Engineer: The target is the chromosome partition protein Smc from Persephonella sp.: MKKIDSLSKAAENLEKKAHLIEEHLEEISDRINQIEKRIYDIRDKLSQKEVEVIETSRQIKELEHQLHEVRQKIKKHRKLIQQAETQREYERLIRERDRLVAKSTDLSDKIDSLKKKLKDLLFEEDKLFEEVEKLEKEREKLQKEYSYLLSRLQSILVRLNRKIEGFKELHRF

The starting design is an 83-residue minibinder: MLSLEGVARLLTHIERGIPFRSIEVLEYFYDTAKGLQDDAVEAGRASGDLEEAARLYERGERIAARIQARIEELRREARRRAR

The predicted pose of the binder on its target:
């Protein structure tokens, strides 16, 4: 009589433990699914950022080449101005030099703006890489915990069956 | 020894994890699923419920096959990324 009640209570307690472990397995599974979706989203953003970095870098190189050419023309015009023989020639060379100087200023401002954009893109890319690395480490920990809890659940279910079989042996038919 | 209900519960948790686990964990799941097939046979003999034992054995076989297919998919993806 008391042995039957003890087996029934032991089985009830093991079933409660199994249920709690199963709830934890579900929580871990949901978190892993969230992590997978977040990593996929971040990797898509990183692919887009890489295209922008390449495009911005190419634009900077093109404008730097143009700036170099304009600066060479300014240098040549300064020499020609020093050699000018008429007032008409002098005035023409000054106007052209001023146009070239304005162009060099515009190019330099555009380059500075693009370099700021590139710096921001690289910083954002680094932050996204850091988030992926953190999420991958969390996922690895959670997958190990899932395997451990599954093994523990199996052990509890074996113990549960032993209590149930013990109860049946006491109730011979 | 596991009951047939215990086998079913463990197979359910293994099956839910297949899409989202690493190759290392999936290899553990494969071995566990194969062991649960043996447990189903043993539990079926002990309980006399051979019909349920056969159903769980077949379920374990399908789960093991899904695990192997998933591992192969992940290996193909890893080879593509290593280029």
């Amino acid at each position: 009589m008391k042995k039957i009640d003890s087996l029934s209570k032991a089985a009830e307690n093991l079933e409660k433990k199994a249920h709690l472990i199963e709830e934890h397995l579900e929580e871990i599974s949901d978190r892993i699914n969230q992590i997978e979706k977040r990593i996929y989203d971040i990797r898509d953003k990183l692919s887009q950022k890489e295209v922008e970095v390449i495009e911005t870098s190419r634009q900077i190189k093109e404008l730097e080449h143009q700036l170099h050419e304009v600066r060479q023309k300014i240098k040549k015009h300064r020499k020609l101005i020093q050699q000018a023989e008429t007032q008409r020639e002098y005035e023409r060379l000054i106007r052209e030099r001023d146009r070239l100087v304005a162009k060099s200023t515009d190019l330099s401002d555009k380059i500075d703006s693009l370099k700021k954009k590139l710096k921001d893109l690289l910083f954002e890319e680094d932050k996204l890489f850091e988030e992926v690395e953190k999420l991958e480490k969390e996922r690895e920990k959670l997958q190990k915990e899932y395997s451990y809890l599954l093994s523990r659940l199996q052990s509890i279910l074996v113990r549960l069956n032993r209590k149930i079989e013990g109860f049946k042996e006491l109730h011979r038919f | 020894m596991l009951s047939l209900e215990g086998v079913a519960r463990l197979l359910t948790h293994i099956e839910r994890g297949i899409p989202f686990r690493s190759i290392e964990v999936l290899e553990y799941f494969y071995d566990t699923a194969k062991g649960l097939q043996d447990d189903a046979v043993e539990a079926g003999r002990a309980s006399g419920d051979l019909e349920e034992a056969a159903r769980l054995y077949e379920r374990g076989e399908r789960i093991a096959a899904r695990i192997q297919a998933r591992i192969e998919e992940l290996r193909r993806e890893a080879r593509r990324r290593a280029r």

Where do they meet?

Analyst: Along the target's helices. The binder's opening loop and first helix cover a hydrophobic strip including Leu150, Leu153 and Leu157, with Glu15, Glu22 and Asn161 nearby. Its next loop and second helix lie against the target's Gln143, Tyr146 and Ser147. All structures and binding effects here are computed, not measured, and could be mistaken.

Engineer: What does R9H with V25E do to the strength of the complex?

Analyst: Weakens it, by prediction. The binder's Arg9, in the first helix, forms salt bridges with the target's Glu15 and Glu22, while its Val25, in the second, rests against Gln143. Histidine is shorter and mostly uncharged, and glutamate adds charge at a packing position. The mutant has no reliable pose, and either mutation could be responsible.

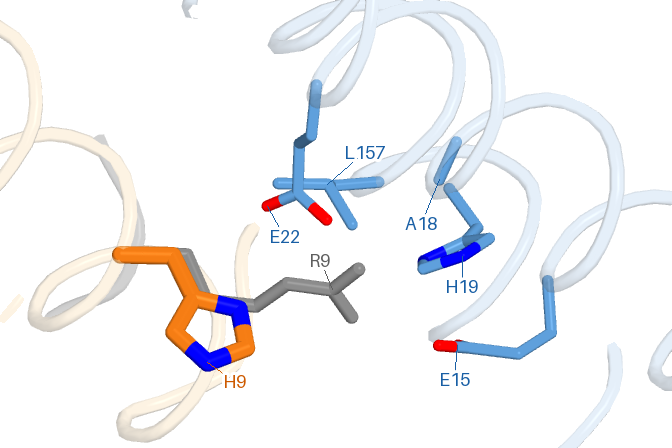
R9H overlaid on the earlier pose near the target's Glu15, Glu22 and Leu157, with the old side chain gray, the new one orange and target residues blue. In every panel, a dashed line is a polar contact in that particular model; the text counts only contacts that most of the models share.

Engineer: Before I order S3N with R16S, does the pair hurt binding?

Analyst: No, it is predicted to help greatly. In the binder's opening loop, Ser3 only touches the target's Asn161, whereas Asn3 also hydrogen-bonds to it, plausibly thanks to its longer reach. Position 16 in the first helix makes little contact either way. The credit can't be divided, and both mutations enter the running best.

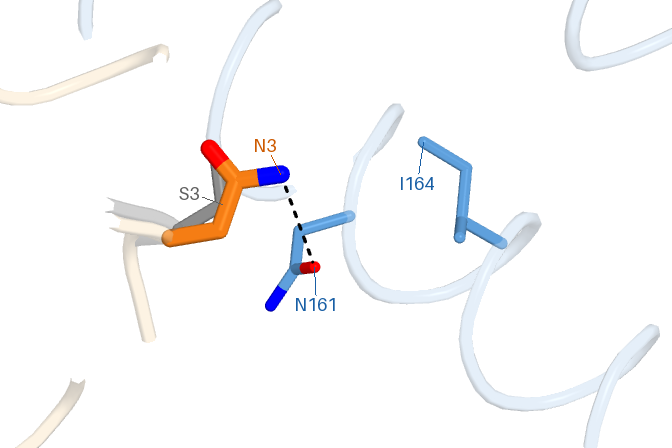
S3N beside the target's Asn161 and Ile164.

Engineer: Would M1F with F20Y hurt the binder's grip?

Analyst: Yes, the modelled grip weakens. Binder residue 1 keeps its backbone hydrogen bond to the target's Asn161. Tyr20, in the loop after the first helix, meets the target's Asn33 and bonds to Gln143 through its backbone, just as Phe20 does. The contacts don't explain the loss.

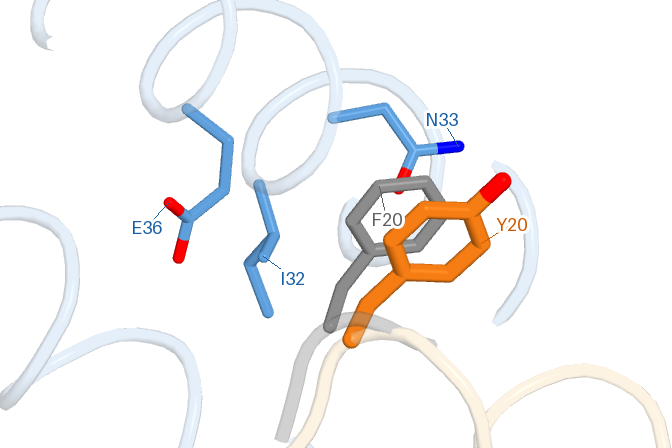
F20Y near the target's Ile32, Asn33 and Glu36.

Engineer: Does N3T with L10W push affinity up or down?

Analyst: Far down, according to the prediction, with no dependable pose. The binder's Leu10 nestles among the target's Leu150, Leu153, Gln154 and Leu157, where tryptophan may be too bulky. Threonine may also miss the hydrogen bond from the binder's Asn3 to Asn161, so the blame is uncertain.

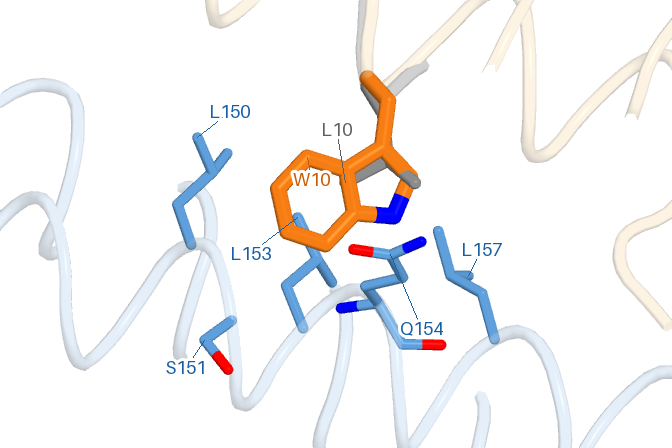
L10W overlaid on the earlier pose among the target's Leu150, Leu153, Gln154 and Leu157.

Engineer: Is it true that L2F would leave binding unaffected?

Analyst: No, predicted binding drops sharply. The binder's Leu2 lies against the target's Leu157 and Val158, and with phenylalanine no convincing pose emerges. Both are hydrophobic, so I infer that shape matters: a rigid ring may not fit where a branched chain does.

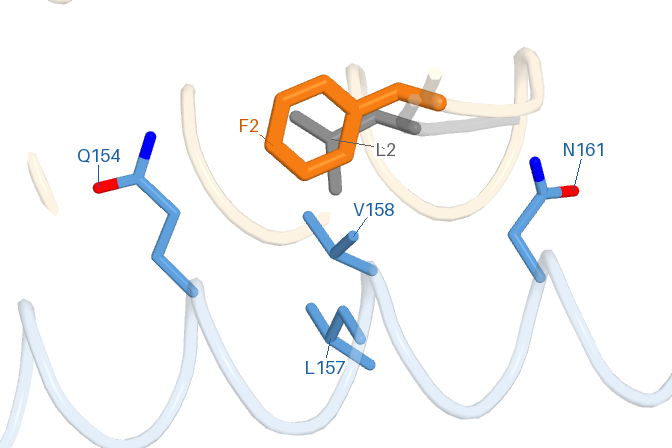
L2F near the target's Gln154, Leu157, Val158 and Asn161.

Engineer: What does Y28F do to the complex?

Analyst: It weakens the computed binding. In the binder's second helix, either ring sits against the target's Ser147. The lost hydroxyl may suit that polar neighbour, but the contacts show no difference to account for the result.

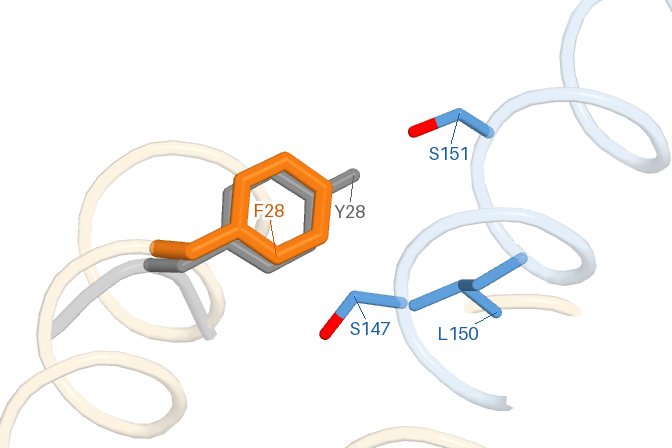
Y28F beside the target's Ser147, Leu150 and Ser151.

Engineer: Before N3D with R9S goes on the order sheet, does it hurt binding?

Analyst: Yes, predicted binding suffers badly, and the pose is uncertain. Serine at binder position 9 offers neither arginine's charge for the target's Glu15 and Glu22 nor its long stem for Leu157. Aspartate also puts a charge where the binder's Asn3 meets Asn161, so the effects are entangled.

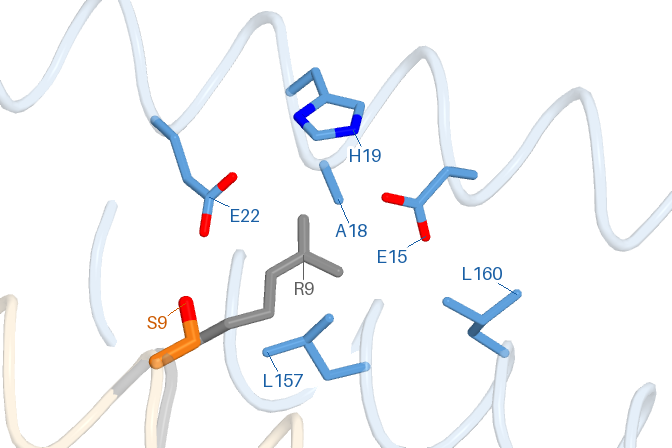
R9S overlaid on the earlier pose near the target's Glu15, Glu22 and Leu157.

Engineer: Would R9N alone loosen the grip?

Analyst: Yes, severely in the prediction, again without a trustworthy pose. This isolates the binder's Arg9. Asparagine is polar but short and neutral, so it cannot replace the salt bridges to the target's Glu15 and Glu22. A need for a long, positive side chain fits all three replacements.

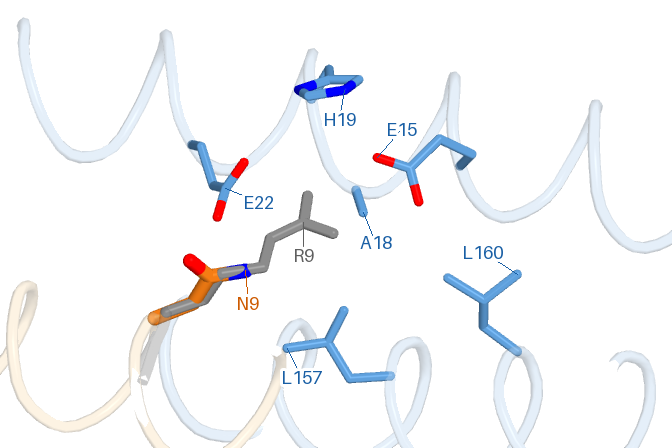
R9N overlaid on the earlier pose near the target's Glu15, Glu22 and Leu157.

Engineer: I'd welcome your opinion on which way N3M with R21F pushes affinity.

Analyst: Steeply down, as computed. The binder's Met3 touches the target's Asn161 and Ile164 but gives up the hydrogen bond. Its loop residue 21 adds Gln143 to an existing contact with Tyr146, while its Tyr28 loses Ser147. The new packing may not repay those losses, though neither mutation is isolated.

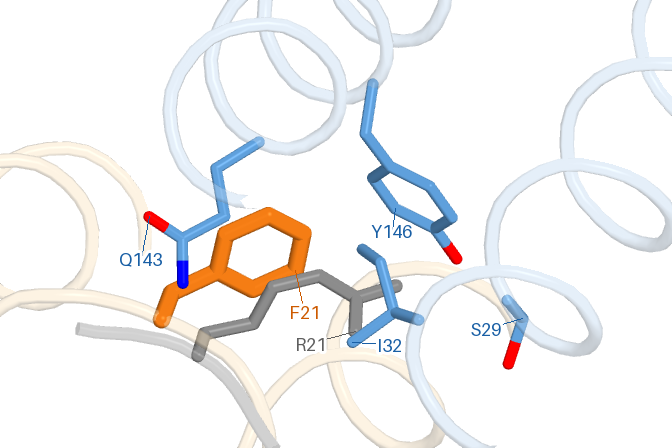
R21F near the target's Ile32, Gln143 and Tyr146.

Engineer: Would F20S leave binding unaffected?

Analyst: Yes, essentially, by prediction. The binder's Ser20 loses the ring's contact with the target's Asn33 but keeps the backbone hydrogen bond to Gln143, and its Arg21 gains contact with Ile32. The ring seems dispensable here. The running best stays.

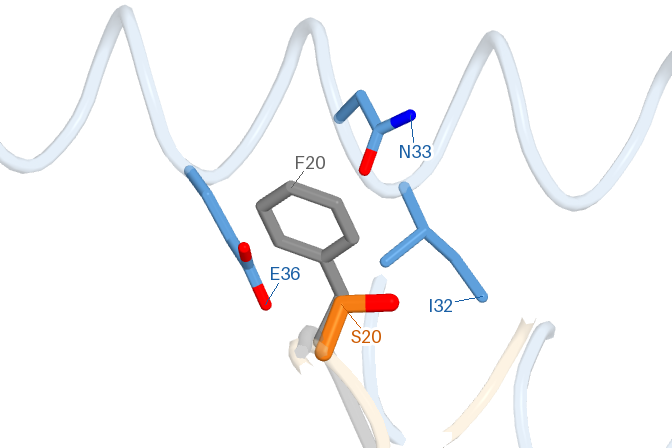
F20S near the target's Ile32, Asn33 and Glu36.

Engineer: What does S22D do to the strength of the complex?

Analyst: Strengthens it, in the model. In the running best, the binder's loop residue Ser22 only grazes the target's Gln143. Asp22 settles against it, makes a backbone hydrogen bond to it and forms a salt bridge with Lys144. Closer engagement with this polar patch probably explains the gain. S22D joins the running best.

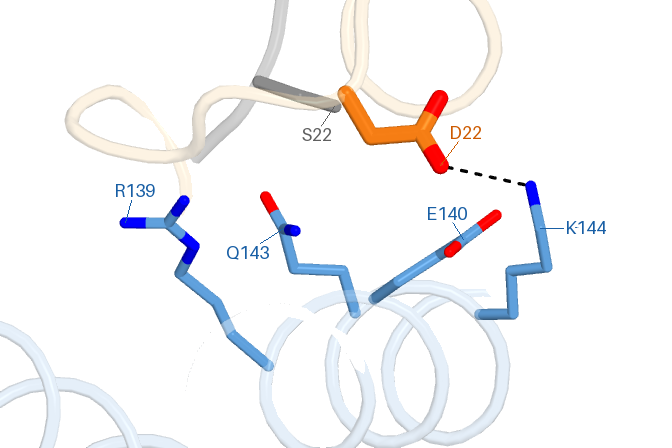
S22D near the target's Arg139, Glu140, Gln143 and Lys144.

Engineer: Before I order R21W with D22N, does that hurt binding?

Analyst: Yes, binding is expected to suffer. The binder's Arg21 now lies against the target's Arg139, despite their like charges, and bonds to Gln143 through its backbone. Trp21 trades these for packing with Ile32, Gln143 and Tyr146, while the binder's Phe20 loses its packing with the latter two. Asn22 still hydrogen-bonds to Gln143 but lacks the Lys144 salt bridge. Either change could matter.

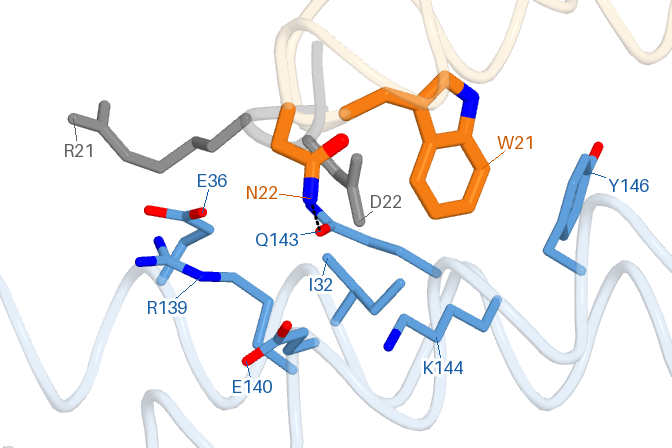
R21W and D22N near the target's Ile32, Arg139, Gln143, Lys144 and Tyr146.

Engineer: Would D22N by itself weaken the grip?

Analyst: No, predicted binding holds steady. The binder's Asn22 keeps the packing and backbone bond with the target's Gln143, and replaces the salt bridge with a hydrogen bond to Glu140. So negative charge seems optional, and tryptophan is the likelier culprit in the previous mutant. The running best keeps Asp22.

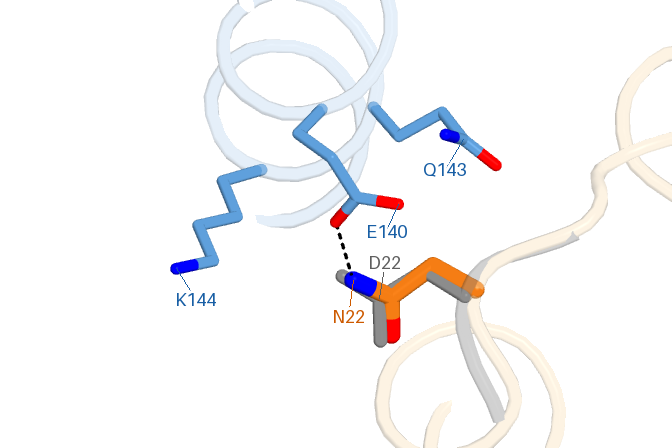
D22N beside the target's Glu140, Gln143 and Lys144.

Engineer: Does R21H with E24M move affinity up or down?

Analyst: Neither direction, the prediction suggests. The binder's His21 sheds the like-charge pairing and hydrogen-bonds to the target's Glu36 and Arg139. However, its Asp22 loses Lys144 and sits near the negative Glu140, and its Val25 loses Gln143, so gains and losses may cancel. Binder position 24 has no lasting target contact either way. Neither mutation is kept.

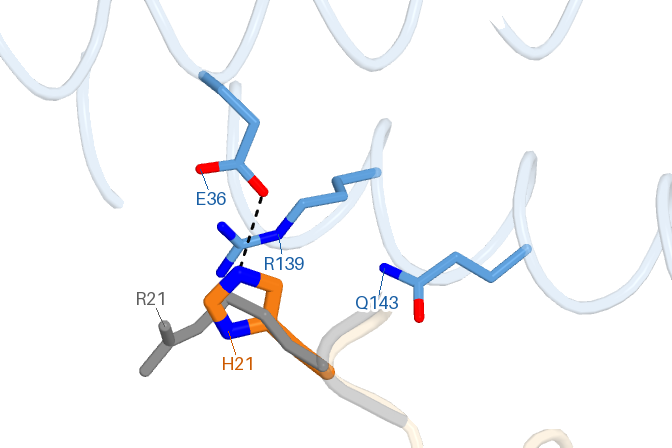
R21H near the target's Glu36, Arg139 and Gln143.

Engineer: Is it true that H13L leaves binding unaffected?

Analyst: Yes, the computed binding is about the same. In the binder's first helix, Leu13 loses histidine's hydrogen bond and packing with the target's Glu22, keeps Leu25 and the backbone bond to Tyr146, and gains Leu150. Hydrophobic contact apparently compensates for the polar one. His13 stays.

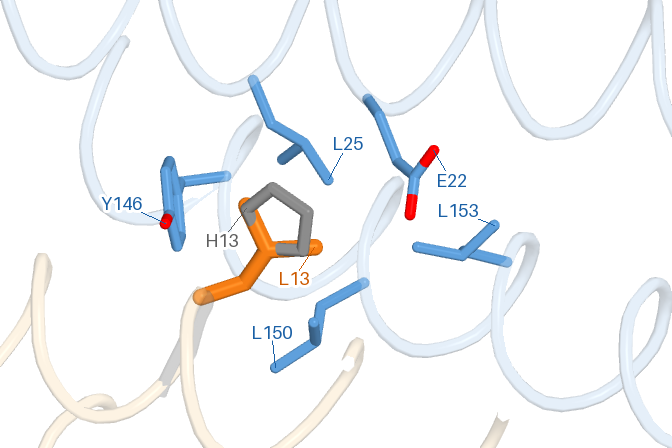
H13L among the target's Glu22, Leu25, Tyr146 and Leu150.

Engineer: What does L50E do to the complex?

Analyst: Nothing notable is predicted. Position 50, in the binder's third helix, makes no sustained target contact as leucine or glutamate, which probably explains the indifference. It isn't carried forward.

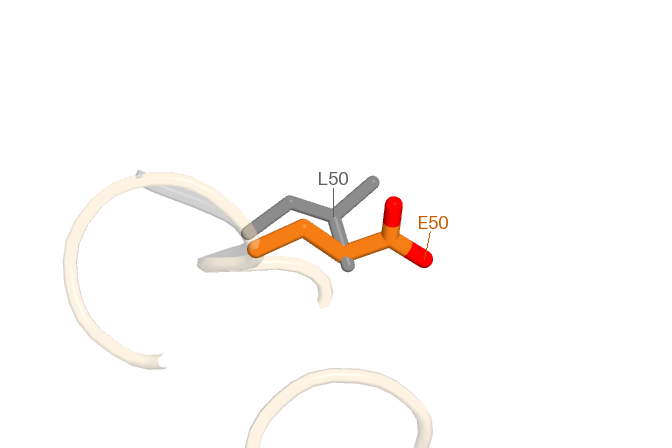
L50E, with no target residue close enough to be drawn.

Engineer: Which design is best overall?

Analyst: The one carrying S3N, R16S and S22D, predicted to bind far better than the start, with a confidently modelled interface: MLNLEGVARLLTHIESGIPFRDIEVLEYFYDTAKGLQDDAVEAGRASGDLEEAARLYERGERIAARIQARIEELRREARRRAR

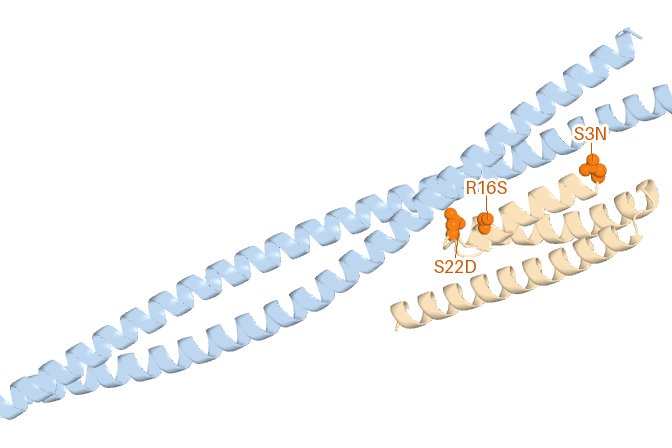
The final complex, with the target pale blue, the binder pale orange and side chains that differ from the start as orange spheres.

Engineer: So what does this target want from a binder?

Analyst: The predictions favor a long, positive side chain at binder position 9 for the target's Glu15 and Glu22, and leucines at 2 and 10 for its hydrophobic strip. They favor tyrosine at 28 against Ser147, and aspartate or asparagine at 22 against Gln143. Asparagine at 3 looks well matched to Asn161, though it is never changed alone. Binder positions 13, 20 and 50 each tolerate a quite different side chain.

The predictions argue against a short, neutral residue at 9 and phenylalanine at 2 or 28. Less certainly, since those mutations come in pairs, they also discourage tryptophan at 10 and large aromatic rings at 21.